Ribosome-binding factor A from Gammaproteobacteria poses a mixed chemical problem. At this site, helices bearing arginines lie beside strands where greasy side chains mingle with small hydroxyl groups, and a binder has to make up for the water it displaces from any polar group it covers. The binder here is a nanobody of 113 residues.

Target sequence: MAQGIDRPRRVGHLIQRQLAEILREELRDEIPGLVSITGVDMSRDLRHATTYVSLIGGNNDGKALIDVLKEHRHSLRSALSRSLNLRFTPEIHFRYDKTIEHGVRLSNLITEANAMRPNDDVDDGA

Starting nanobody: QVQLQESGGGLVQAGGSLRLSCAASGNTDSIDIMGWYRQAPGKEREFVAAIDRGGRAEYADSVKGRFTISRDNAKNTVYLQMNSLKPEDTAVYYCASNFFIYWGQGTQVTVSS

Folding the sequences together gives this model.
């Protein structure tokens, strides 16, 4: 029971690592910047992998990234099949992950707040 | 959990050069992309450069041709070579990894005219 719940997550992490390498090796010249796979959400039957991607550089054109990935979906699935020891290779669906933009903005606000007040010296005894 | 430590900041004259380093420690197997952002007083933090494990780099337009990012995967360290520095490059430079999950403390770069 618990093993069955963990298997989609384990397969998802495996796909995340392998797809990241495949993208760097096979689509480097077609991707408009630095791509990262921020997560893979596996269906419970292991037939569908929703792959979340983000882009640094390339004018942050997420649409262009998604279009390139969709165009090569079958070749990426074939490369994944060759690199994984799975009974069958899931269908790969790509989504653009906008959390990088929100994370930078939040980090910026936190840094400004910290810079404007003394370091928290609770129990620093000095 | 990953800690990032910047070094190499300082005061330099316009036209000069400076090299920043950022060493990662902790669970470094989880690090894919490392990079640099900078923040001048009163401005938003902005992207400078980033590099992936394979050595592919991206740069902000304002630094292309003057800055070079490089990476030593064995040392989990990223470097930013900054040449032809201008007063507008003055900022606190932050090392970052994994889409801003991990940030360093920042290192001040001041370029005098």
């Amino acid at each position: 029971m618990a093993q069955g719940i963990d298997r989609p997550r384990r397969v998802g992490h495996l796909i995340q690592r392998q797809l990241a390498e495949i993208l760097r090796e096979e689509l480097r010249d077609e991707i408009p910047g630095l791509v990262s796979i921020t997560g893979v959400d596996m269906s419970r039957d292991l037939r569908h992998a929703t792959t979340y991607v983000s882009l640094i550089g390339g004018n942050n054109d997420g649409k262009a990234l998604i279009d390139v990935l969709k165009e090569h979906r079958h070749s990426l699935r074939s490369a994944l099949s060759r690199s994984l020891n799975l009974r069958f290779t899931p269908e790969i669906h790509f989504r653009y992950d906008k959390t990088i933009e929100h994370g930078v903005r939040l980090s910026n606000l936190i840094t400004e707040a910290n810079a404007m007040r003394p370091n928290d010296d609770v129990d620093d005894g000095a | 959990q990953v800690q990032l430590q910047e070094s190499g900041g300082g005061l330099v004259q316009a036209g000069g050069s400076l090299r920043l380093s950022c060493a990662a420690s902790g669970n470094t197997d989880s690090i894919d992309i490392m990079g640099w952002y900078r923040q001048a007083p009163g401005k938003e933090r902005e992207f400078v450069a980033a590099i992936d494990r394979g050595g592919r780099a991206e740069y902000a337009d304002s630094v292309k041709g003057r800055f070079t990012i490089s990476r030593d995967n064995a040392k989990n360290t990223v470097y930013l070579q900054m040449n032809s520095l201008k007063p507008e490059d003055t900022a606190v430079y932050y090392c970052a990894s994994n889409f801003f999950i991990y940030w360093g403390q920042g290192t001040q770069v001041t370029v005098s005219s």

All structures and binding changes described here are computational predictions, with no measurement behind them. Numbering runs sequentially along each chain and follows no antibody scheme. Every mutation is in the binder, and each variant is compared with the parent sequence, meaning the best design up to that point.

## Variant 1: I33->N

Binder I33, in CDR1, rests against target S36 and I56. Does the I33->N variant bind more or less tightly than the parent sequence?

Result: About equally tightly, by prediction, so the parent sequence stays. N33 still touches target I56 and forms a hydrogen bond with S36, which may offset the loss of nonpolar surface.

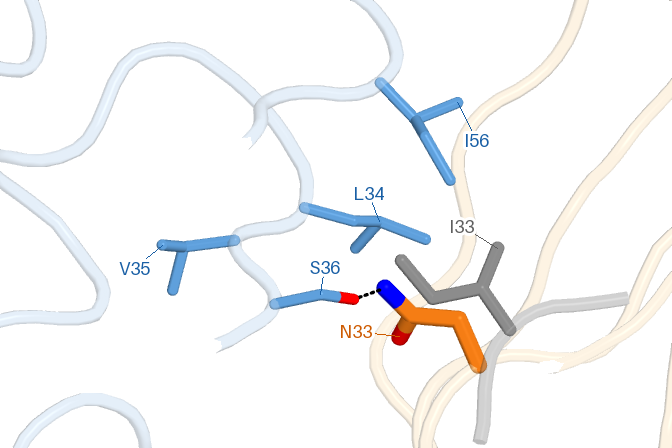
Binder I33->N, with the old side chain in gray, the new one in orange, and target L34, V35, S36 and I56 in blue. Here and below, any dashes link polar atoms that lie close in one sampled model; a bond that most other predictions lack is treated as absent in the text.

## Variant 2: R53->E + G54->D + F100->G

In the binder's CDR2, R53 has no stable partner and G54 grazes target R24. In CDR3, F100 lies against target I100 and V104. Would these three mutations disrupt binding?

Result: No, they enhance predicted binding, and all three enter the parent sequence. The binder shifts, with E53 forming salt bridges to target R17 and R24, and D54 to target R24 and R28. G100 makes no lasting contact, while binder D32 gains a hydrogen bond to the backbone of target I37. Pairing acids with arginines is a plausible cause, but removing the ring may also help, and this variant cannot separate the effects.

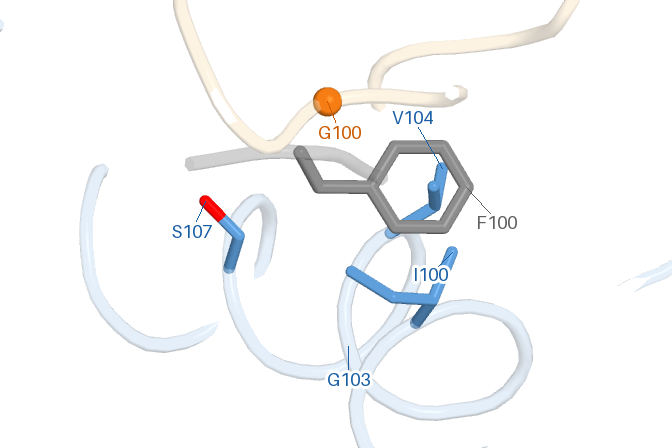
Binder F100->G beside target I100, G103, V104 and S107.

## Variant 3: D54->K + E58->V + F99->Y

Binder D54 pairs with target R24 and R28, E58 touches target L34, I56 and G57, and F99 covers target L34, S36 and S54 through I56. Would you regret ordering this variant?

Result: Probably; predicted binding gets far worse. In a shifted pose, K54 pairs with target E25 instead of the arginines, V58 touches target G33, L34 and G57, and Y99 hydrogen-bonds to the target backbone at L34 and V35. Reversing a charge beside the arginines is a likely cost, though all three mutations may contribute.

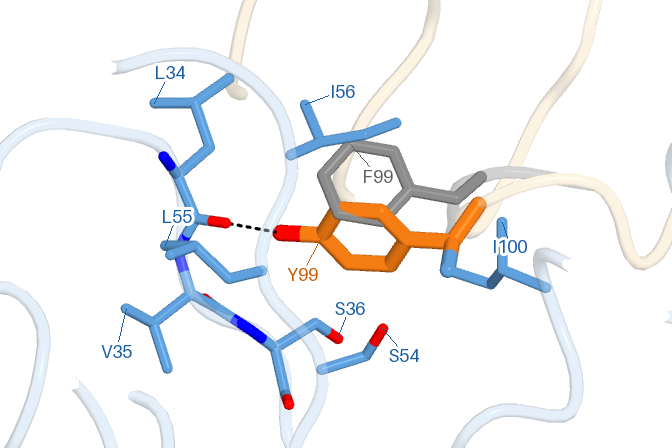
Binder F99->Y among target L34, V35, S36, I56 and I100.

## Variant 4: E53->N + R56->S + A57->S

Binder E53 bridges target R17 and R24, R56 hydrogen-bonds to the backbone of target R28, and A57 just brushes target L34. With these mutations, is binding increased, decreased or unchanged?

Result: Decreased, and greatly, in the model. N53 lies against target R24 with neither salt bridge, S56 hydrogen-bonds to target R28, and S57 remains marginal. Binder D29 picks up a salt bridge with target R17, apparently too little to make up for the changes in CDR2.

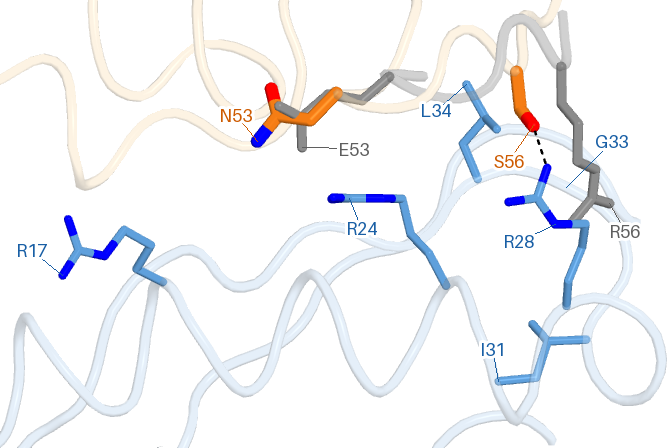
Binder E53->N + R56->S near target R17, R24, R28 and L34.

## Variant 5: S30->N

Binder S30, in CDR1, only just reaches target Q16. Could S30->N boost binding?

Result: Yes, a boost is predicted, and N30 joins the parent sequence. It settles against target Q16 and hydrogen-bonds to the target backbone at H13 and R17. The longer amide side chain probably spans a gap to this helix that serine cannot.

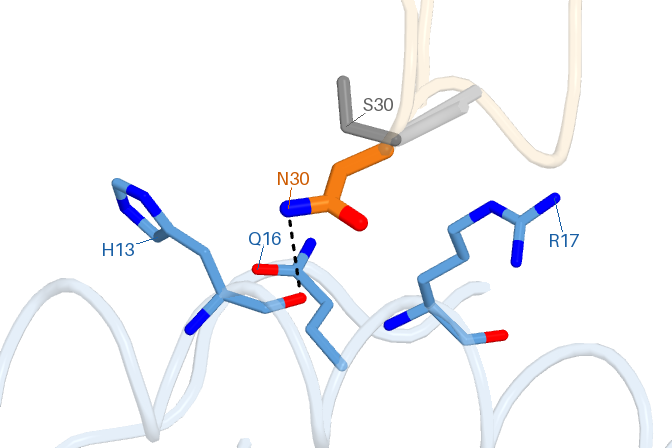
Binder S30->N beside target H13, Q16 and R17.

## Variant 6: I33->K + D54->N + G100->P

Binder I33 sits on target L34 and S36, D54 pairs with target R24 and R28, and G100 skims target I100. What do these mutations mean for target engagement?

Result: Much weaker engagement is predicted. The binder cannot be placed reliably, so no contacts can explain the loss. A charge beside a greasy strand, a missing acid and a constrained loop are all possible causes.

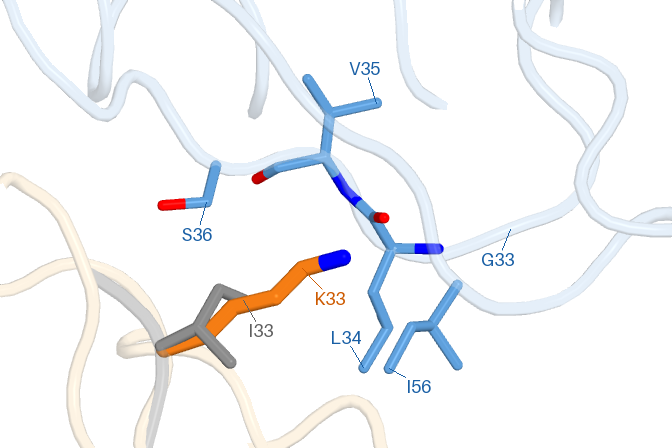
Binder I33->K, with the variant overlaid on the parent sequence's pose, near target L34, S36 and I56.

## Variant 7: E53->D + D54->N + R56->N

Binder E53 and D54 both pair with target R24. D54 also bridges to target R28, which binder R56 leans on despite their like charges. Does this variant bind more or less tightly than the parent sequence?

Result: Far less tightly, by prediction. D53 keeps its salt bridge, but N54 and N56 hardly reach the target. Any relief of repulsion seems outweighed by the looser hold of CDR2.

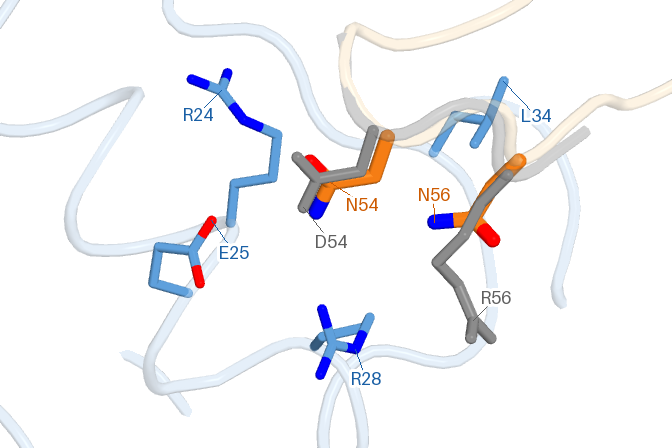
Binder D54->N + R56->N near target R24, E25, R28 and L34.

## Variant 8: G100->Y

Binder G100 makes only glancing contact with target I100. Would G100->Y disrupt binding?

Result: Yes, modelled binding is badly disrupted. Y100 finds no stable partner, the binder moves, and N30 loses its hold on target H13, Q16 and R17. Glycine's small size or backbone freedom may be what permits the parent sequence's pose, so a residue with almost no contact can still matter.

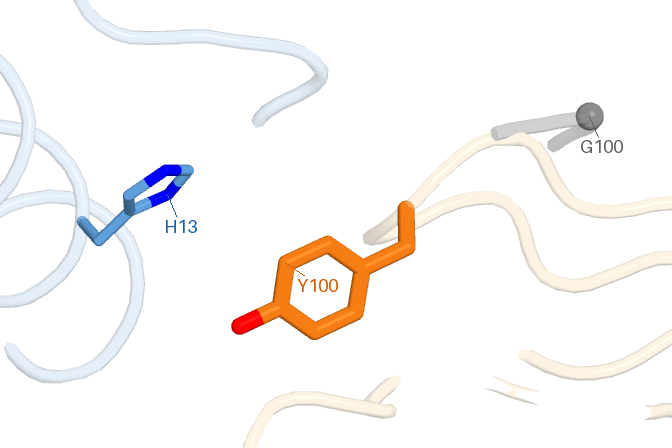
Binder G100->Y, with the old binder overlaid on the new pose and target H13 drawn.

## Variant 9: E53->D

Binder E53 lies along target R24 and forms a salt bridge with it. Is E53->D a mutation you would regret ordering?

Result: Probably; computed binding gets worse. D53 keeps both interactions, so its own contacts do not explain the drop. Binder N30 does lose its hydrogen bond to the backbone of target R17, suggesting that the shorter acid subtly strains the fit nearby.

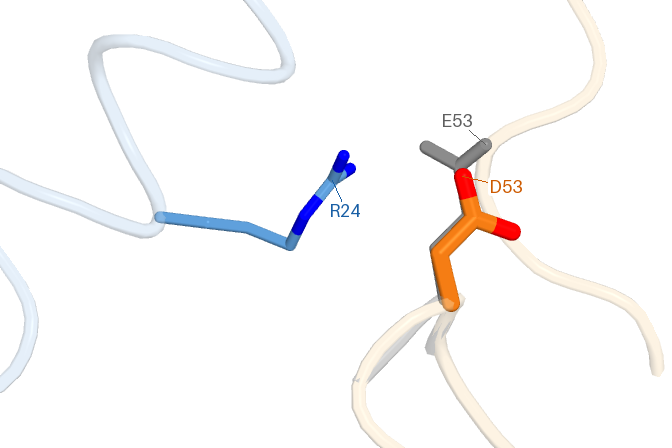
Binder E53->D beside target R24.

## Variant 10: F99->S

Binder F99 spreads across target L34, S36, S54, L55, I56 and I100. Does F99->S leave binding increased, decreased or unchanged?

Result: Essentially unchanged in the prediction, and F99 stays. S99 hydrogen-bonds to target S54 and touches target I56. As the pose adjusts, binder A50 also meets I56, and binder R56 bonds to the backbone of target R28. These gains may compensate for the ring.

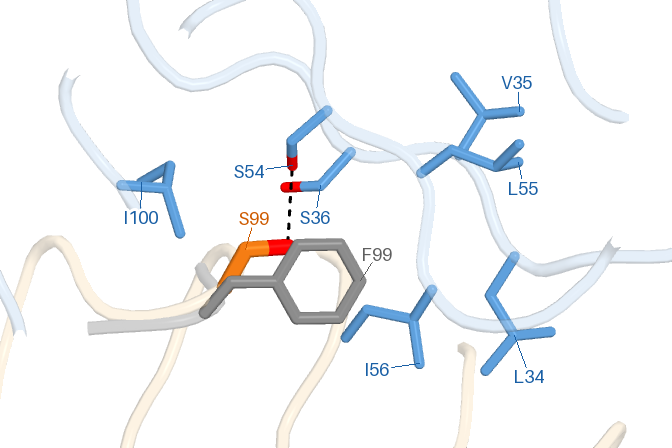
Binder F99->S among target L34, S36, S54, I56 and I100.

## Variant 11: F99->A

The ring of binder F99 again starts out covering the target's strands. Could F99->A boost binding?

Result: No, binding is expected to stay level, and the parent sequence is kept. A99 touches only target I56, which binder I33 also reaches after a shift in pose. Since both serine and alanine are tolerated, the ring seems to contribute less than its broad footprint suggests.

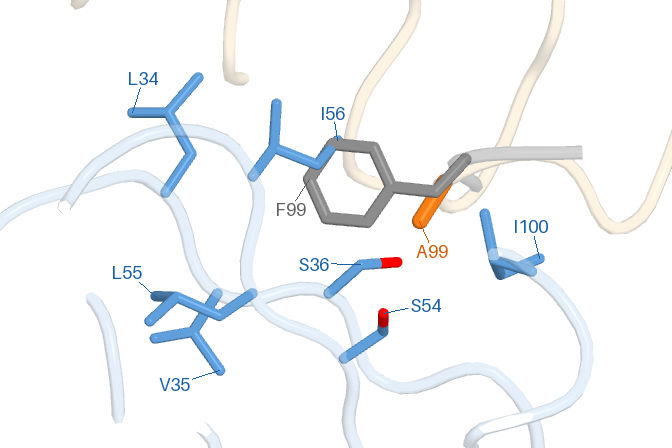
Binder F99->A among target L34, S36, S54, I56 and I100.

## Variant 12: E53->R

Binder E53 is salt-bridged to target R24, and E53->R restores the starting residue. What follows for target engagement?

Result: Weaker engagement is predicted. R53 still lies against target R24, but the salt bridge passes to binder D32, which loses its contacts with target A20 and S36. Binder N30 also loses its bond to the backbone of target R17. This single reversal suggests that glutamate accounts for part of the gain in variant 2.

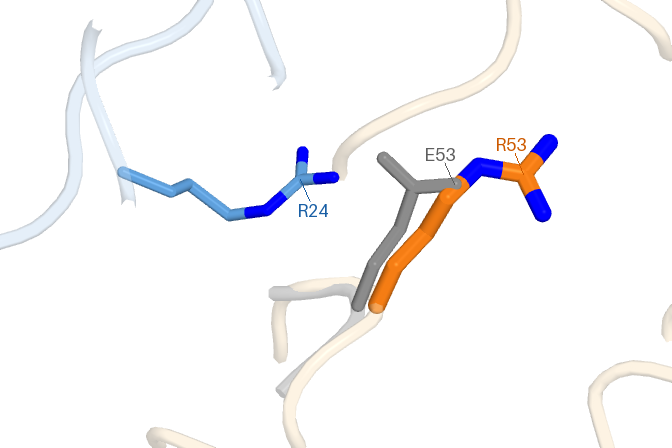
Binder E53->R beside target R24.

## Variant 13: N98->T

Binder N98, in CDR3, hydrogen-bonds to target S36 and to the backbone of target I37. Does the N98->T variant bind more or less tightly than the parent sequence?

Result: Less tightly, in the model. T98 holds on to target S36 but loses I37, and the shifted pose draws binder N30 off its helix. Threonine probably lacks the reach to make both of the amide's bonds.

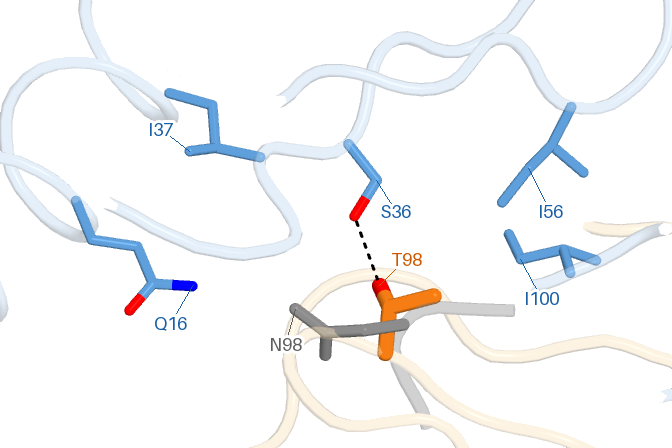
Binder N98->T near target Q16, S36 and I37.

## Variant 14: A50->Y

Binder A50, in CDR2, lightly touches target L34. Would A50->Y disrupt binding?

Result: Yes, predicted binding falls steeply, and no trustworthy pose emerges. With no contacts to inspect, one can only infer that tyrosine is too large for the space facing the target's strands.

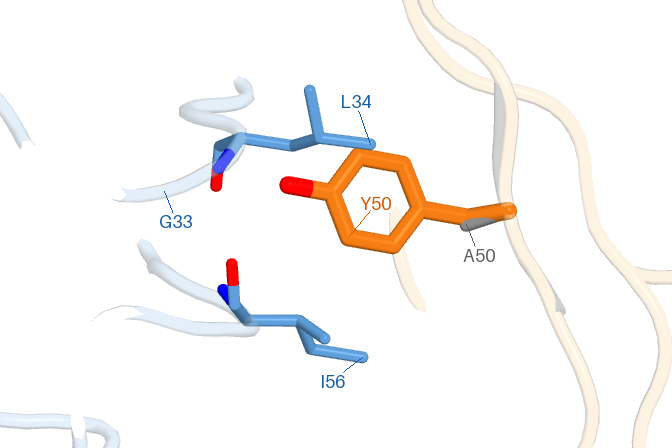
Binder A50->Y, with the variant overlaid on the parent sequence's pose, near target G33, L34 and I56.

## Variant 15: N30->P

Binder N30 rests on target Q16 and bonds to the target backbone at H13 and R17. Would you regret ordering N30->P?

Result: Probably; modelled binding is far worse. P30 keeps no regular contact, and the binder repositions. Proline cannot donate a hydrogen bond and restricts the backbone, so it likely removes an anchor and may reshape CDR1 as well.

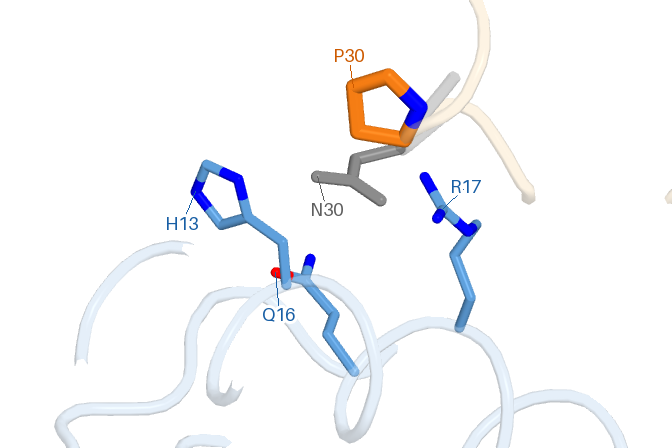
Binder N30->P beside target H13, Q16 and R17.

## Variant 16: I33->V

Binder I33 contacts target L34 and S36. With I33->V, is binding increased, decreased or unchanged?

Result: Increased, by prediction, and V33 is carried into the parent sequence. It touches only target S36, and no new contact explains the gain. The pose does shift, so trimming one carbon may let the surrounding loops sit more comfortably.

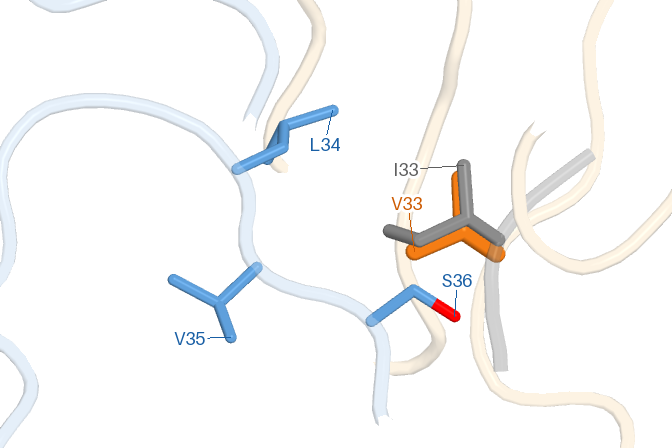
Binder I33->V beside target L34, V35 and S36.

## Variant 17: I51->W + F99->Y + G100->L

Binder I51 grazes target L34, F99 covers target L34, S36 and S54 through I56, and G100 brushes target I100. Could these mutations boost binding?

Result: No, they are predicted to reduce it sharply, leaving the binder without a dependable pose. All three add bulk, so crowding is plausible, but there are no contacts to confirm it and no single mutation can be blamed.

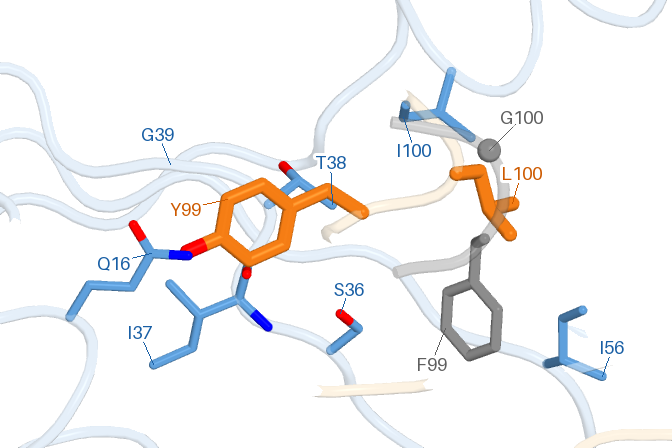
Binder F99->Y + G100->L, with the variant overlaid on the parent sequence's pose, near target S36, T38, I56 and I100.

## Variant 18: R56->G

Binder R56 now hydrogen-bonds to the backbone of target G33. What does R56->G do to target engagement?

Result: Far weaker engagement is predicted, and the placement is too uncertain to give contacts. Glycine may both remove the link to this target loop and make CDR2 too flexible. The poor showing of variants 4 and 7, which shorten R56 alongside other mutations, is consistent with a need for its reach.

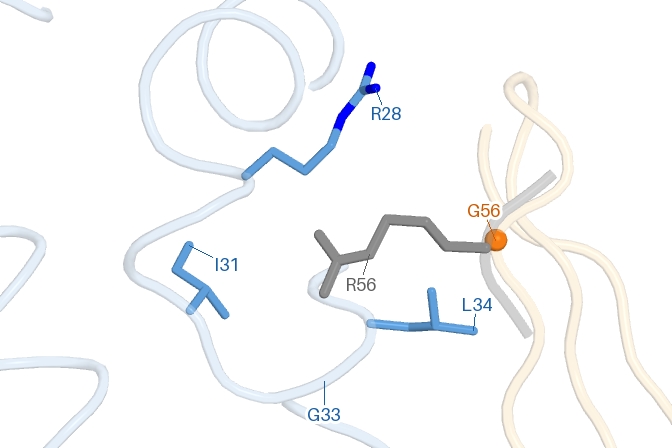
Binder R56->G near target R28, I31, G33 and L34.

## The best design

The best design is variant 16, which carries S30->N + I33->V + R53->E + G54->D + F100->G. It is predicted to bind far better than the starting nanobody, and its interface is modelled with confidence.

Final sequence: QVQLQESGGGLVQAGGSLRLSCAASGNTDNIDVMGWYRQAPGKEREFVAAIDEDGRAEYADSVKGRFTISRDNAKNTVYLQMNSLKPEDTAVYYCASNFGIYWGQGTQVTVSS

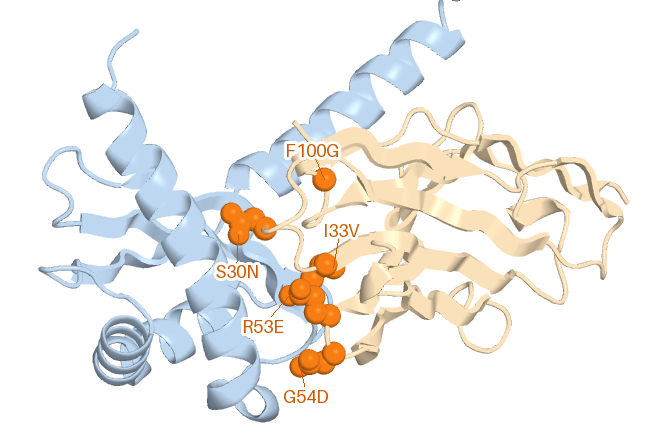
The whole final complex, with the target in pale blue, the binder in pale orange, and side chains that differ from the start as orange spheres.

## What this target wants from a binder

The predictions favor acids facing the target's helical arginines. In the final design, binder E53 pairs with target R17 and R24, and binder D54 with target R24. At binder position 53, glutamate does better than either aspartate or arginine, so length appears to count along with charge. The case for D54 is less direct, since it never changes alone. Binder R56, which reaches the backbone of target G33, is worth keeping despite its positive charge.

They also favor asparagines that reach the target backbone: binder N30 at target H13 and R17, and binder N98 at target I37. Binder D32 joins N98 in bonding to target S36 and I37.

Over the strands, the predictions favor modest side chains, with valine at binder position 33 and alanine at 50, along with glycine at 100 in CDR3. Binder F99 covers much of this surface, yet serine or alanine serves about as well. The changes to avoid are bulky residues at binder positions 50 and 100, proline at 30, threonine at 98, removal of the R56 side chain, and loss or reversal of the negative charges at 53 and 54.